The site on this DUF4907 domain-containing protein from Chitinophagales poses a mixed chemical problem: its strands and loops offer backbone groups that need hydrogen-bond partners, alongside nonpolar leucine, methionine and proline side chains. The binder was a nanobody (VHH), and both chains are numbered sequentially, without an antibody numbering scheme. All structures and binding outcomes described here were computed, not measured.

Target sequence: MKKNLLLITILLLVTAIKISGQNVQGSSQVNTQSKLTYKIINSPYNTYGYDVYADGKLLIHQTSIPAMQGNKGFAAKTNAARVAELVIEKLHKGIMPPTITKEELQKLKVIP

Starting nanobody: QVQLVESGGGLVQTGGSLRLSCAASGRTSSIRIMGWFRQAPGKEREFVSSINLDNGLAFYANSVKGRFTISRDNAKNTVYLQMNSLKAEDTAVYYCAAKDSKGFFGLGGNGKEYWGQGTQVTVSS

Each design was compared with the parent sequence, meaning the best one found up to that point. Substitutions always refer to the binder.

## Design 1

In CDR3, p.Leu107Phe was predicted to be strongly deleterious. Leu107 had rested against target Ile60 and Thr99, with a backbone hydrogen bond to Ala67. The variant could not be placed reliably on the target, perhaps because a rigid ring fitted this space poorly.

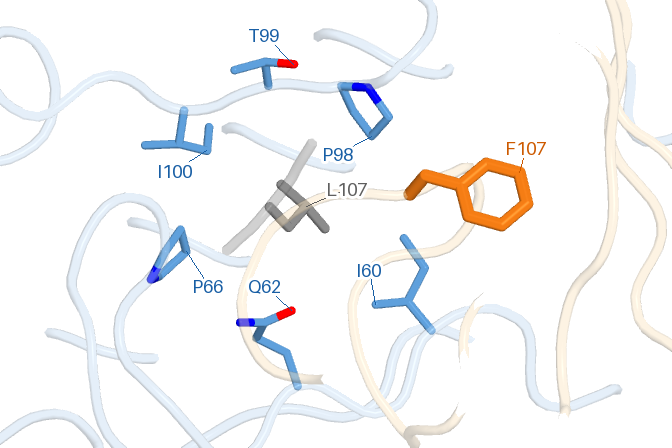
p.Leu107Phe overlaid on the earlier pose near target Ile60 and Thr99, with the old side chain gray, the new one orange and target residues blue. Throughout, dashed lines are the polar contacts of just the one model drawn; a bond that most other predictions lack is treated as absent in the text.

## Design 2

With p.Leu107Gln, predicted affinity increased greatly. Gln107 gave up the contacts with target Ile60 and Ala67 but kept Thr99, touched Pro66, and hydrogen-bonded to Gln62 and the Ile100 backbone. Its amide probably satisfied a polar group that leucine's side chain could not. This became the parent sequence.

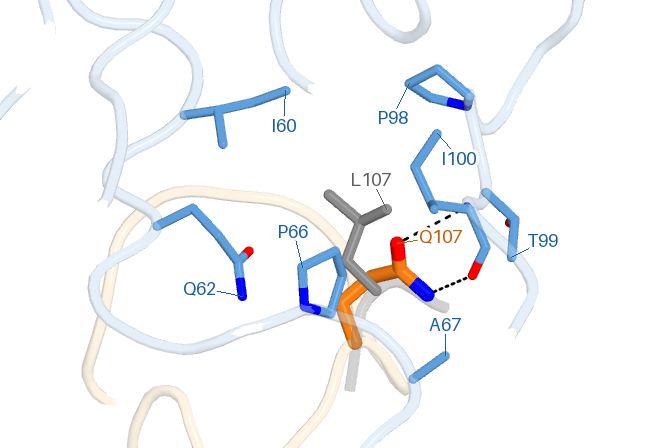
p.Leu107Gln with target Gln62, Pro66, Thr99 and Ile100.

## Design 3

The CDR3 substitution p.Gly108Asp was predicted to diminish binding sharply. Gly108 had grazed target Ser64 and Met68, and aspartate only grazed Gln62 and Ser64. Binder Phe104 lost target Met96, but new contacts formed elsewhere, leaving the size of the loss unexplained.

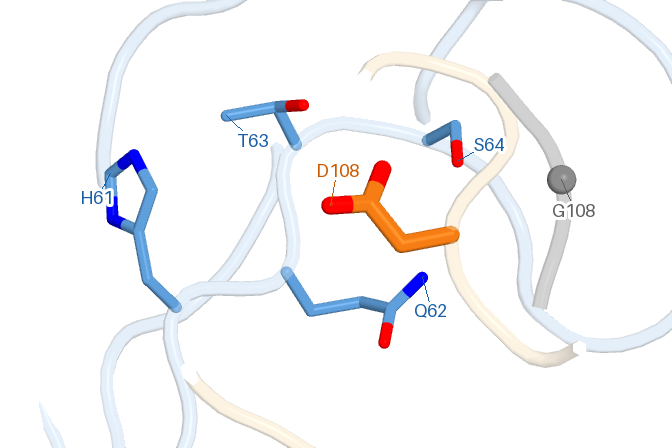
p.Gly108Asp near target Gln62 and Ser64, with the old binder overlaid on the new pose.

## Design 4

Together, p.Lys102Tyr and p.Gly108Asp were predicted to be beneficial. Tyr102 in CDR3 kept lysine's contact with target Leu58 and backbone bond to His61, and added packing against Ile60 and His61. Asp108 now lay against target Ala67, bonding backbone to backbone. Only the tyrosine distinguished this from design 3, so it accounted for the reversal, plausibly by covering more of the strand with its ring. Both substitutions were carried forward.

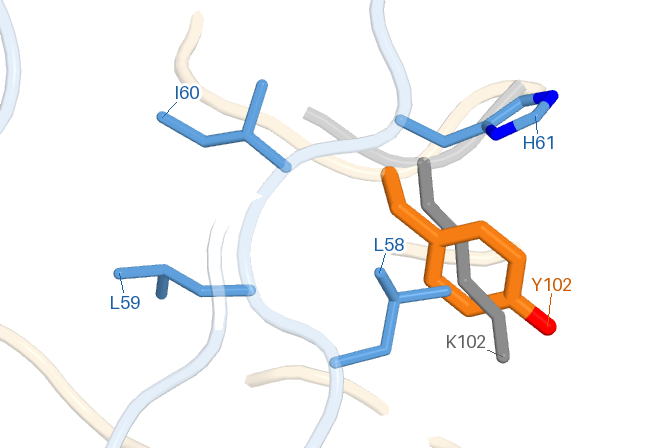
p.Lys102Tyr beside target Leu58, Ile60 and His61.

## Design 5

In CDR2, p.Ala58Ile was predicted to be neutral and was not retained. Both residues bonded to target Ser28 and Val30 through the backbone, which may explain why side-chain size mattered little.

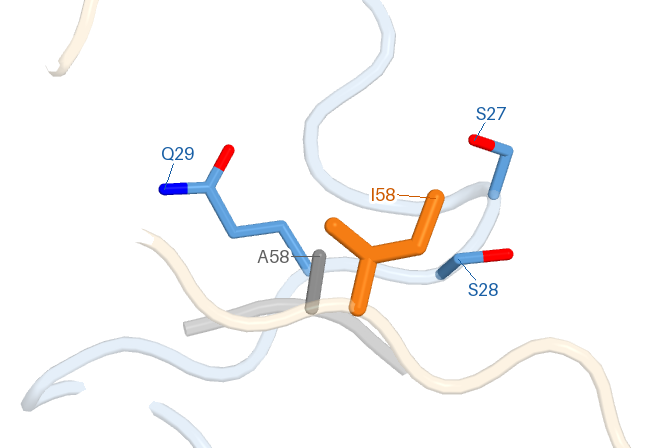
p.Ala58Ile alongside target Ser27, Ser28 and Gln29.

## Design 6

Predicted binding was stronger with p.Asn52Val in CDR2. Asparagine had brushed target Leu58, and valine brushed Leu59 as well, while binder Leu57 gained target Ala54. A nonpolar side chain may suit these leucines, although such faint contacts explain little, and binder Asp108 and Gly109 each lost a hydrogen bond. Val52 joined the parent sequence.

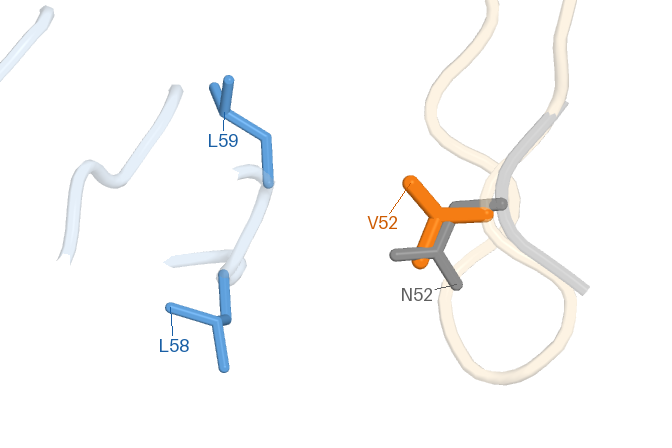
p.Asn52Val near target Leu58 and Leu59.

## Design 7

Predicted affinity was essentially unchanged by p.Asp108Asn. In the parent, Asp108 only skimmed target Gln62 and the Ser64–Gln69 loop, whereas asparagine settled against Met68. The negative charge appeared dispensable, but the parent sequence was kept.

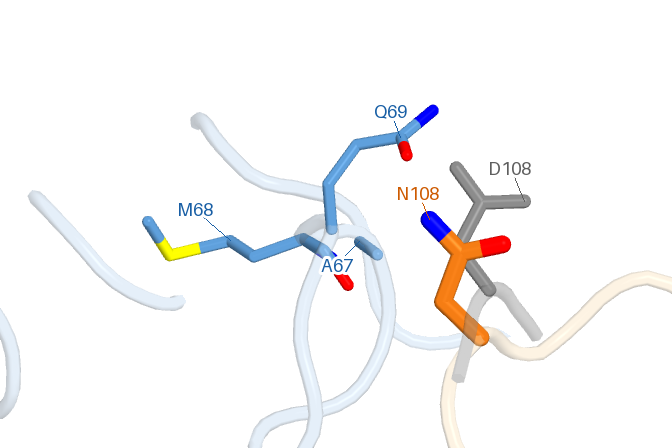
p.Asp108Asn beside target Ala67, Met68 and Gln69.

## Design 8

The pair p.Gly56Ser and p.Phe104Leu was expected to hurt binding. Ser56 in CDR2 preserved the backbone bond to target Ser28. Leu104 in CDR3 kept target Ile60, Pro97 and Pro98 but lost Leu59 and Met96, and binder Tyr102 lost its bond to target His61. Poorer coverage of the nonpolar patch is a plausible cause, though neither substitution was tested alone.

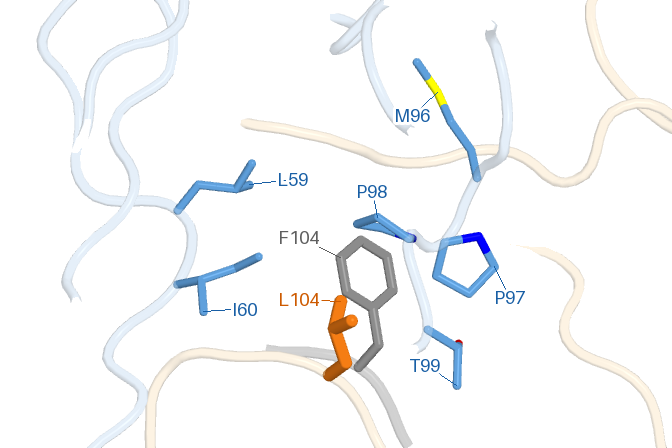
p.Phe104Leu among target Leu59, Ile60, Met96, Pro97 and Pro98.

## Design 9

Combining p.Phe59Tyr in CDR2 with p.Gly109Ser in CDR3 gave weaker predicted binding. Tyr59 kept target Leu59 and Met96 but no longer reached Val30. Ser109 lacked glycine's backbone bond to target Ser64, and the bond from binder Tyr102 to target His61 also disappeared. Either substitution could have been responsible.

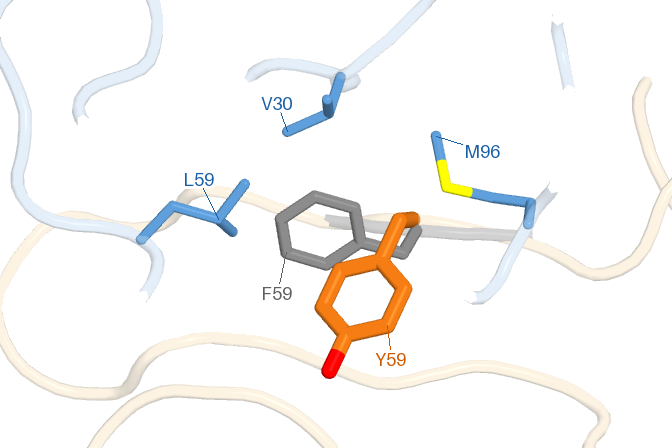
p.Phe59Tyr with target Val30, Leu59 and Met96.

## Design 10

Predicted affinity decreased steeply with p.Gly103Leu in CDR3. Gly103 had paired its backbone with target Leu59, whereas leucine lost that bond and leaned on His61 and Gln62. Binder Phe104 also lost target Met96. Close approach to this strand probably left little room for a side chain.

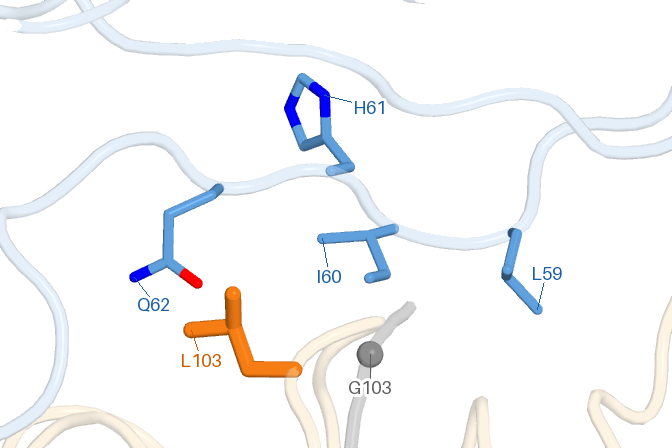
p.Gly103Leu against the target strand from Leu59 to Gln62.

## Design 11

On its own, p.Phe59Met was predicted to be neutral and was not adopted. Methionine kept target Val30 and Met96 while releasing Leu59, suggesting that a flexible nonpolar chain could stand in for the ring.

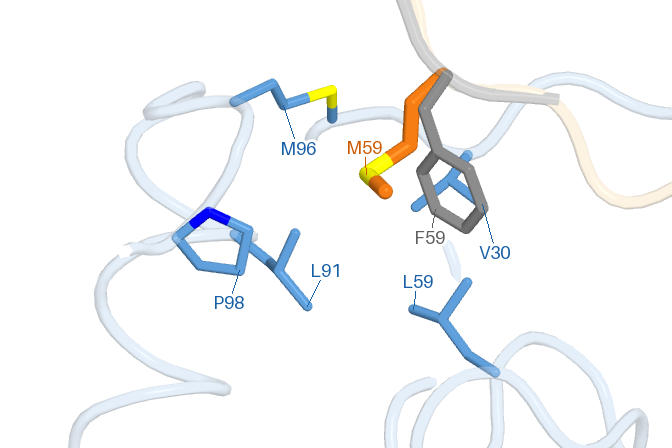
p.Phe59Met near target Val30, Leu59 and Met96.

## Design 12

At the same position, p.Phe59Asp was predicted to diminish binding severely. No dependable binding arrangement emerged. Phenylalanine had lain among target Val30, Leu59 and Met96, where a carboxylate would presumably shed water without finding a polar partner.

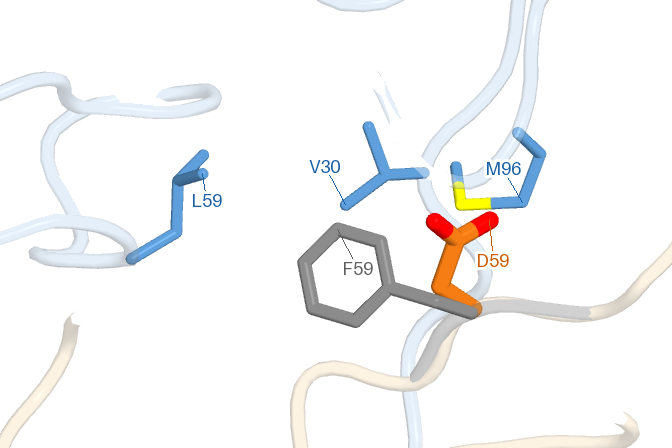
p.Phe59Asp overlaid on the earlier pose with target Val30, Leu59 and Met96.

## Design 13

Jointly, p.Gly103Lys and p.Phe104Asn were predicted to be highly deleterious. The complex could not be modelled with confidence. The parent had used these positions to bond with target Leu59 and cover the patch around Ile60 and Pro97, so either change might have disturbed the fit.

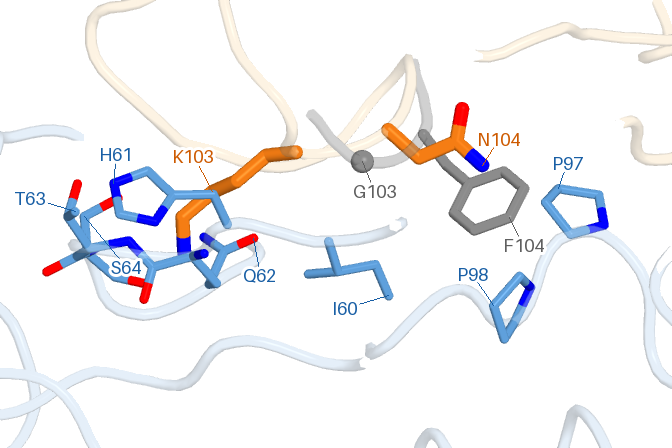
p.Gly103Lys and p.Phe104Asn overlaid on the earlier pose near target Ile60, His61, Pro97 and Pro98.

## Design 14

Alone, p.Gly103Lys gave far weaker predicted binding. Its placement was again uncertain, so lysine sufficed for a large loss even with Phe104 intact. As with leucine, added bulk probably obstructed backbone pairing with target Leu59.

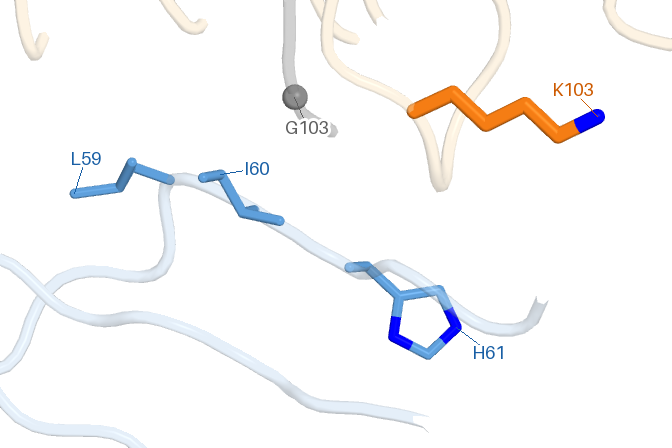
p.Gly103Lys overlaid on the earlier pose beside target Leu59, Ile60 and His61.

## Design 15

The substitution p.Gln107Phe was expected to hurt binding. Phe107 made a backbone bond to target Ala67 but gave up glutamine's bond to the Ile100 backbone, and binder Tyr102 lost its bond to target His61. A ring could evidently be accommodated in this parent, but it lacked the amide's hydrogen-bond donor.

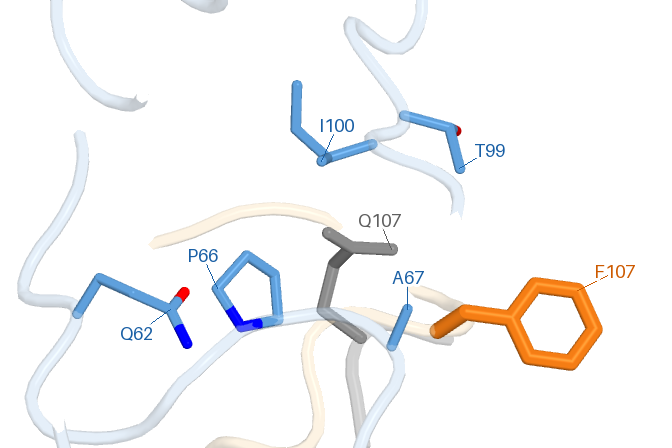
p.Gln107Phe with target Pro66, Ala67, Thr99 and Ile100.

## Design 16

In CDR2, p.Leu57Val left predicted binding about the same and was not kept. The shorter side chain held target Lys57 and Leu59 but lost Val30 and Ala54, which suggested that those outer contacts contributed little.

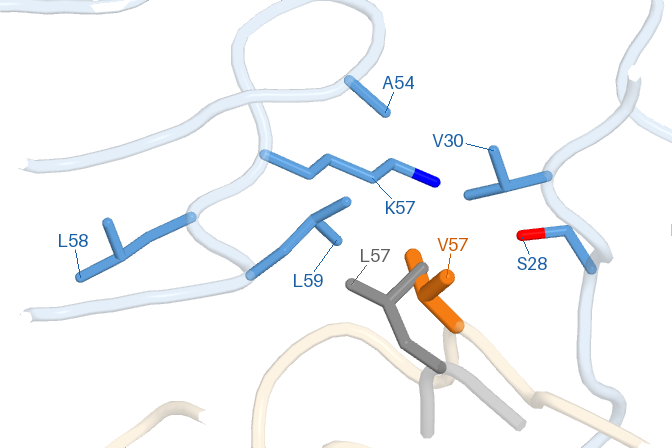
p.Leu57Val among target Val30, Ala54, Lys57 and Leu59.

## Design 17

With p.Val52Gly and p.Gln107Phe together, predicted affinity decreased greatly. Gly52 made no persistent target contact, and Phe107 touched target Thr99 without bonding to Ile100. Binder Phe47, Leu57 and Tyr102 each lost some packing. The drop exceeded that of design 15, suggesting that Val52 supported its neighbours despite its own light contacts.

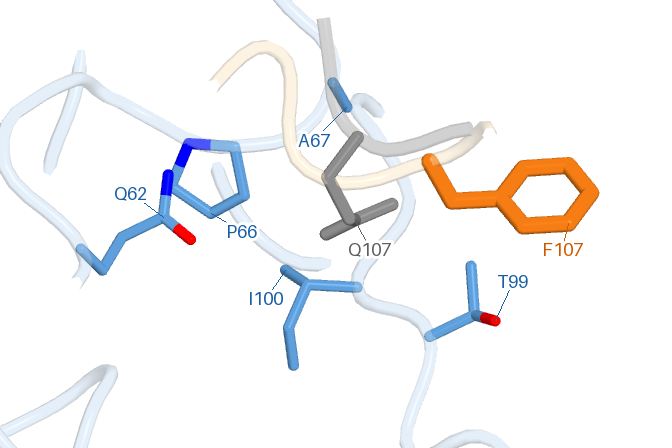
p.Gln107Phe near target Pro66, Thr99 and Ile100.

## Design 18

The adjacent substitutions p.Ala58Thr and p.Phe59Gly were predicted to boost binding. Thr58 retained the backbone bonds to target Ser28 and Val30, while Gly59 gave up the ring's packing on Val30, Leu59 and Met96, only grazing the last. The contacts did not explain the gain, and neither substitution was isolated. Both were carried forward.

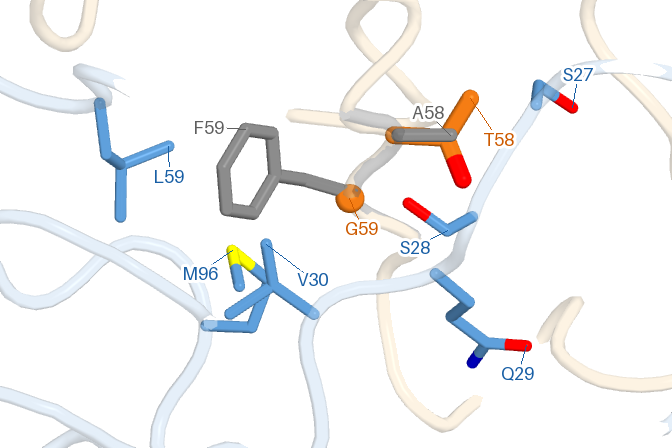
p.Ala58Thr and p.Phe59Gly with target Ser28, Val30, Leu59 and Met96.

## What the predictions favor

Design 18 was the best overall, with a confidently modelled interface and far stronger predicted binding than the starting nanobody. It carried p.Asn52Val, p.Ala58Thr, p.Phe59Gly, p.Lys102Tyr, p.Leu107Gln and p.Gly108Asp.

Final nanobody: QVQLVESGGGLVQTGGSLRLSCAASGRTSSIRIMGWFRQAPGKEREFVSSIVLDNGLTGYANSVKGRFTISRDNAKNTVYLQMNSLKAEDTAVYYCAAKDSYGFFGQDGNGKEYWGQGTQVTVSS

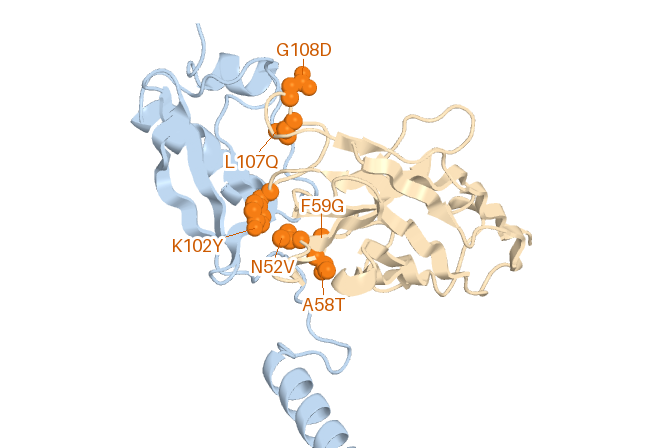
The final complex, with the target pale blue, the binder pale orange and side chains that differ from the start as orange spheres.

The predictions favored a CDR3 fitted closely to the target's Leu58–His61 strand, with tyrosine at binder position 102 to cover it and glycine at 103 to pair with its backbone. Phe104, present in every parent, spanned target Leu59, Ile60 and Met96–Pro98, with framework Phe47 on the same patch. At binder position 107, glutamine's bond to the target Ile100 backbone was preferred to a nonpolar side chain. Asparagine matched aspartate at 108, although aspartate was an improvement only in combination with Tyr102.

In CDR2, binder positions 56 and 58 held the target's Ser28–Val30 loop through backbone bonds, and position 58 tolerated varied side chains. The predictions favored valine at 52 and accepted leucine or valine at 57. Position 59 needed no ring, accepting methionine or, alongside Thr58, glycine. They argued against aspartate at 59, phenylalanine at 107, and bulky side chains at 103.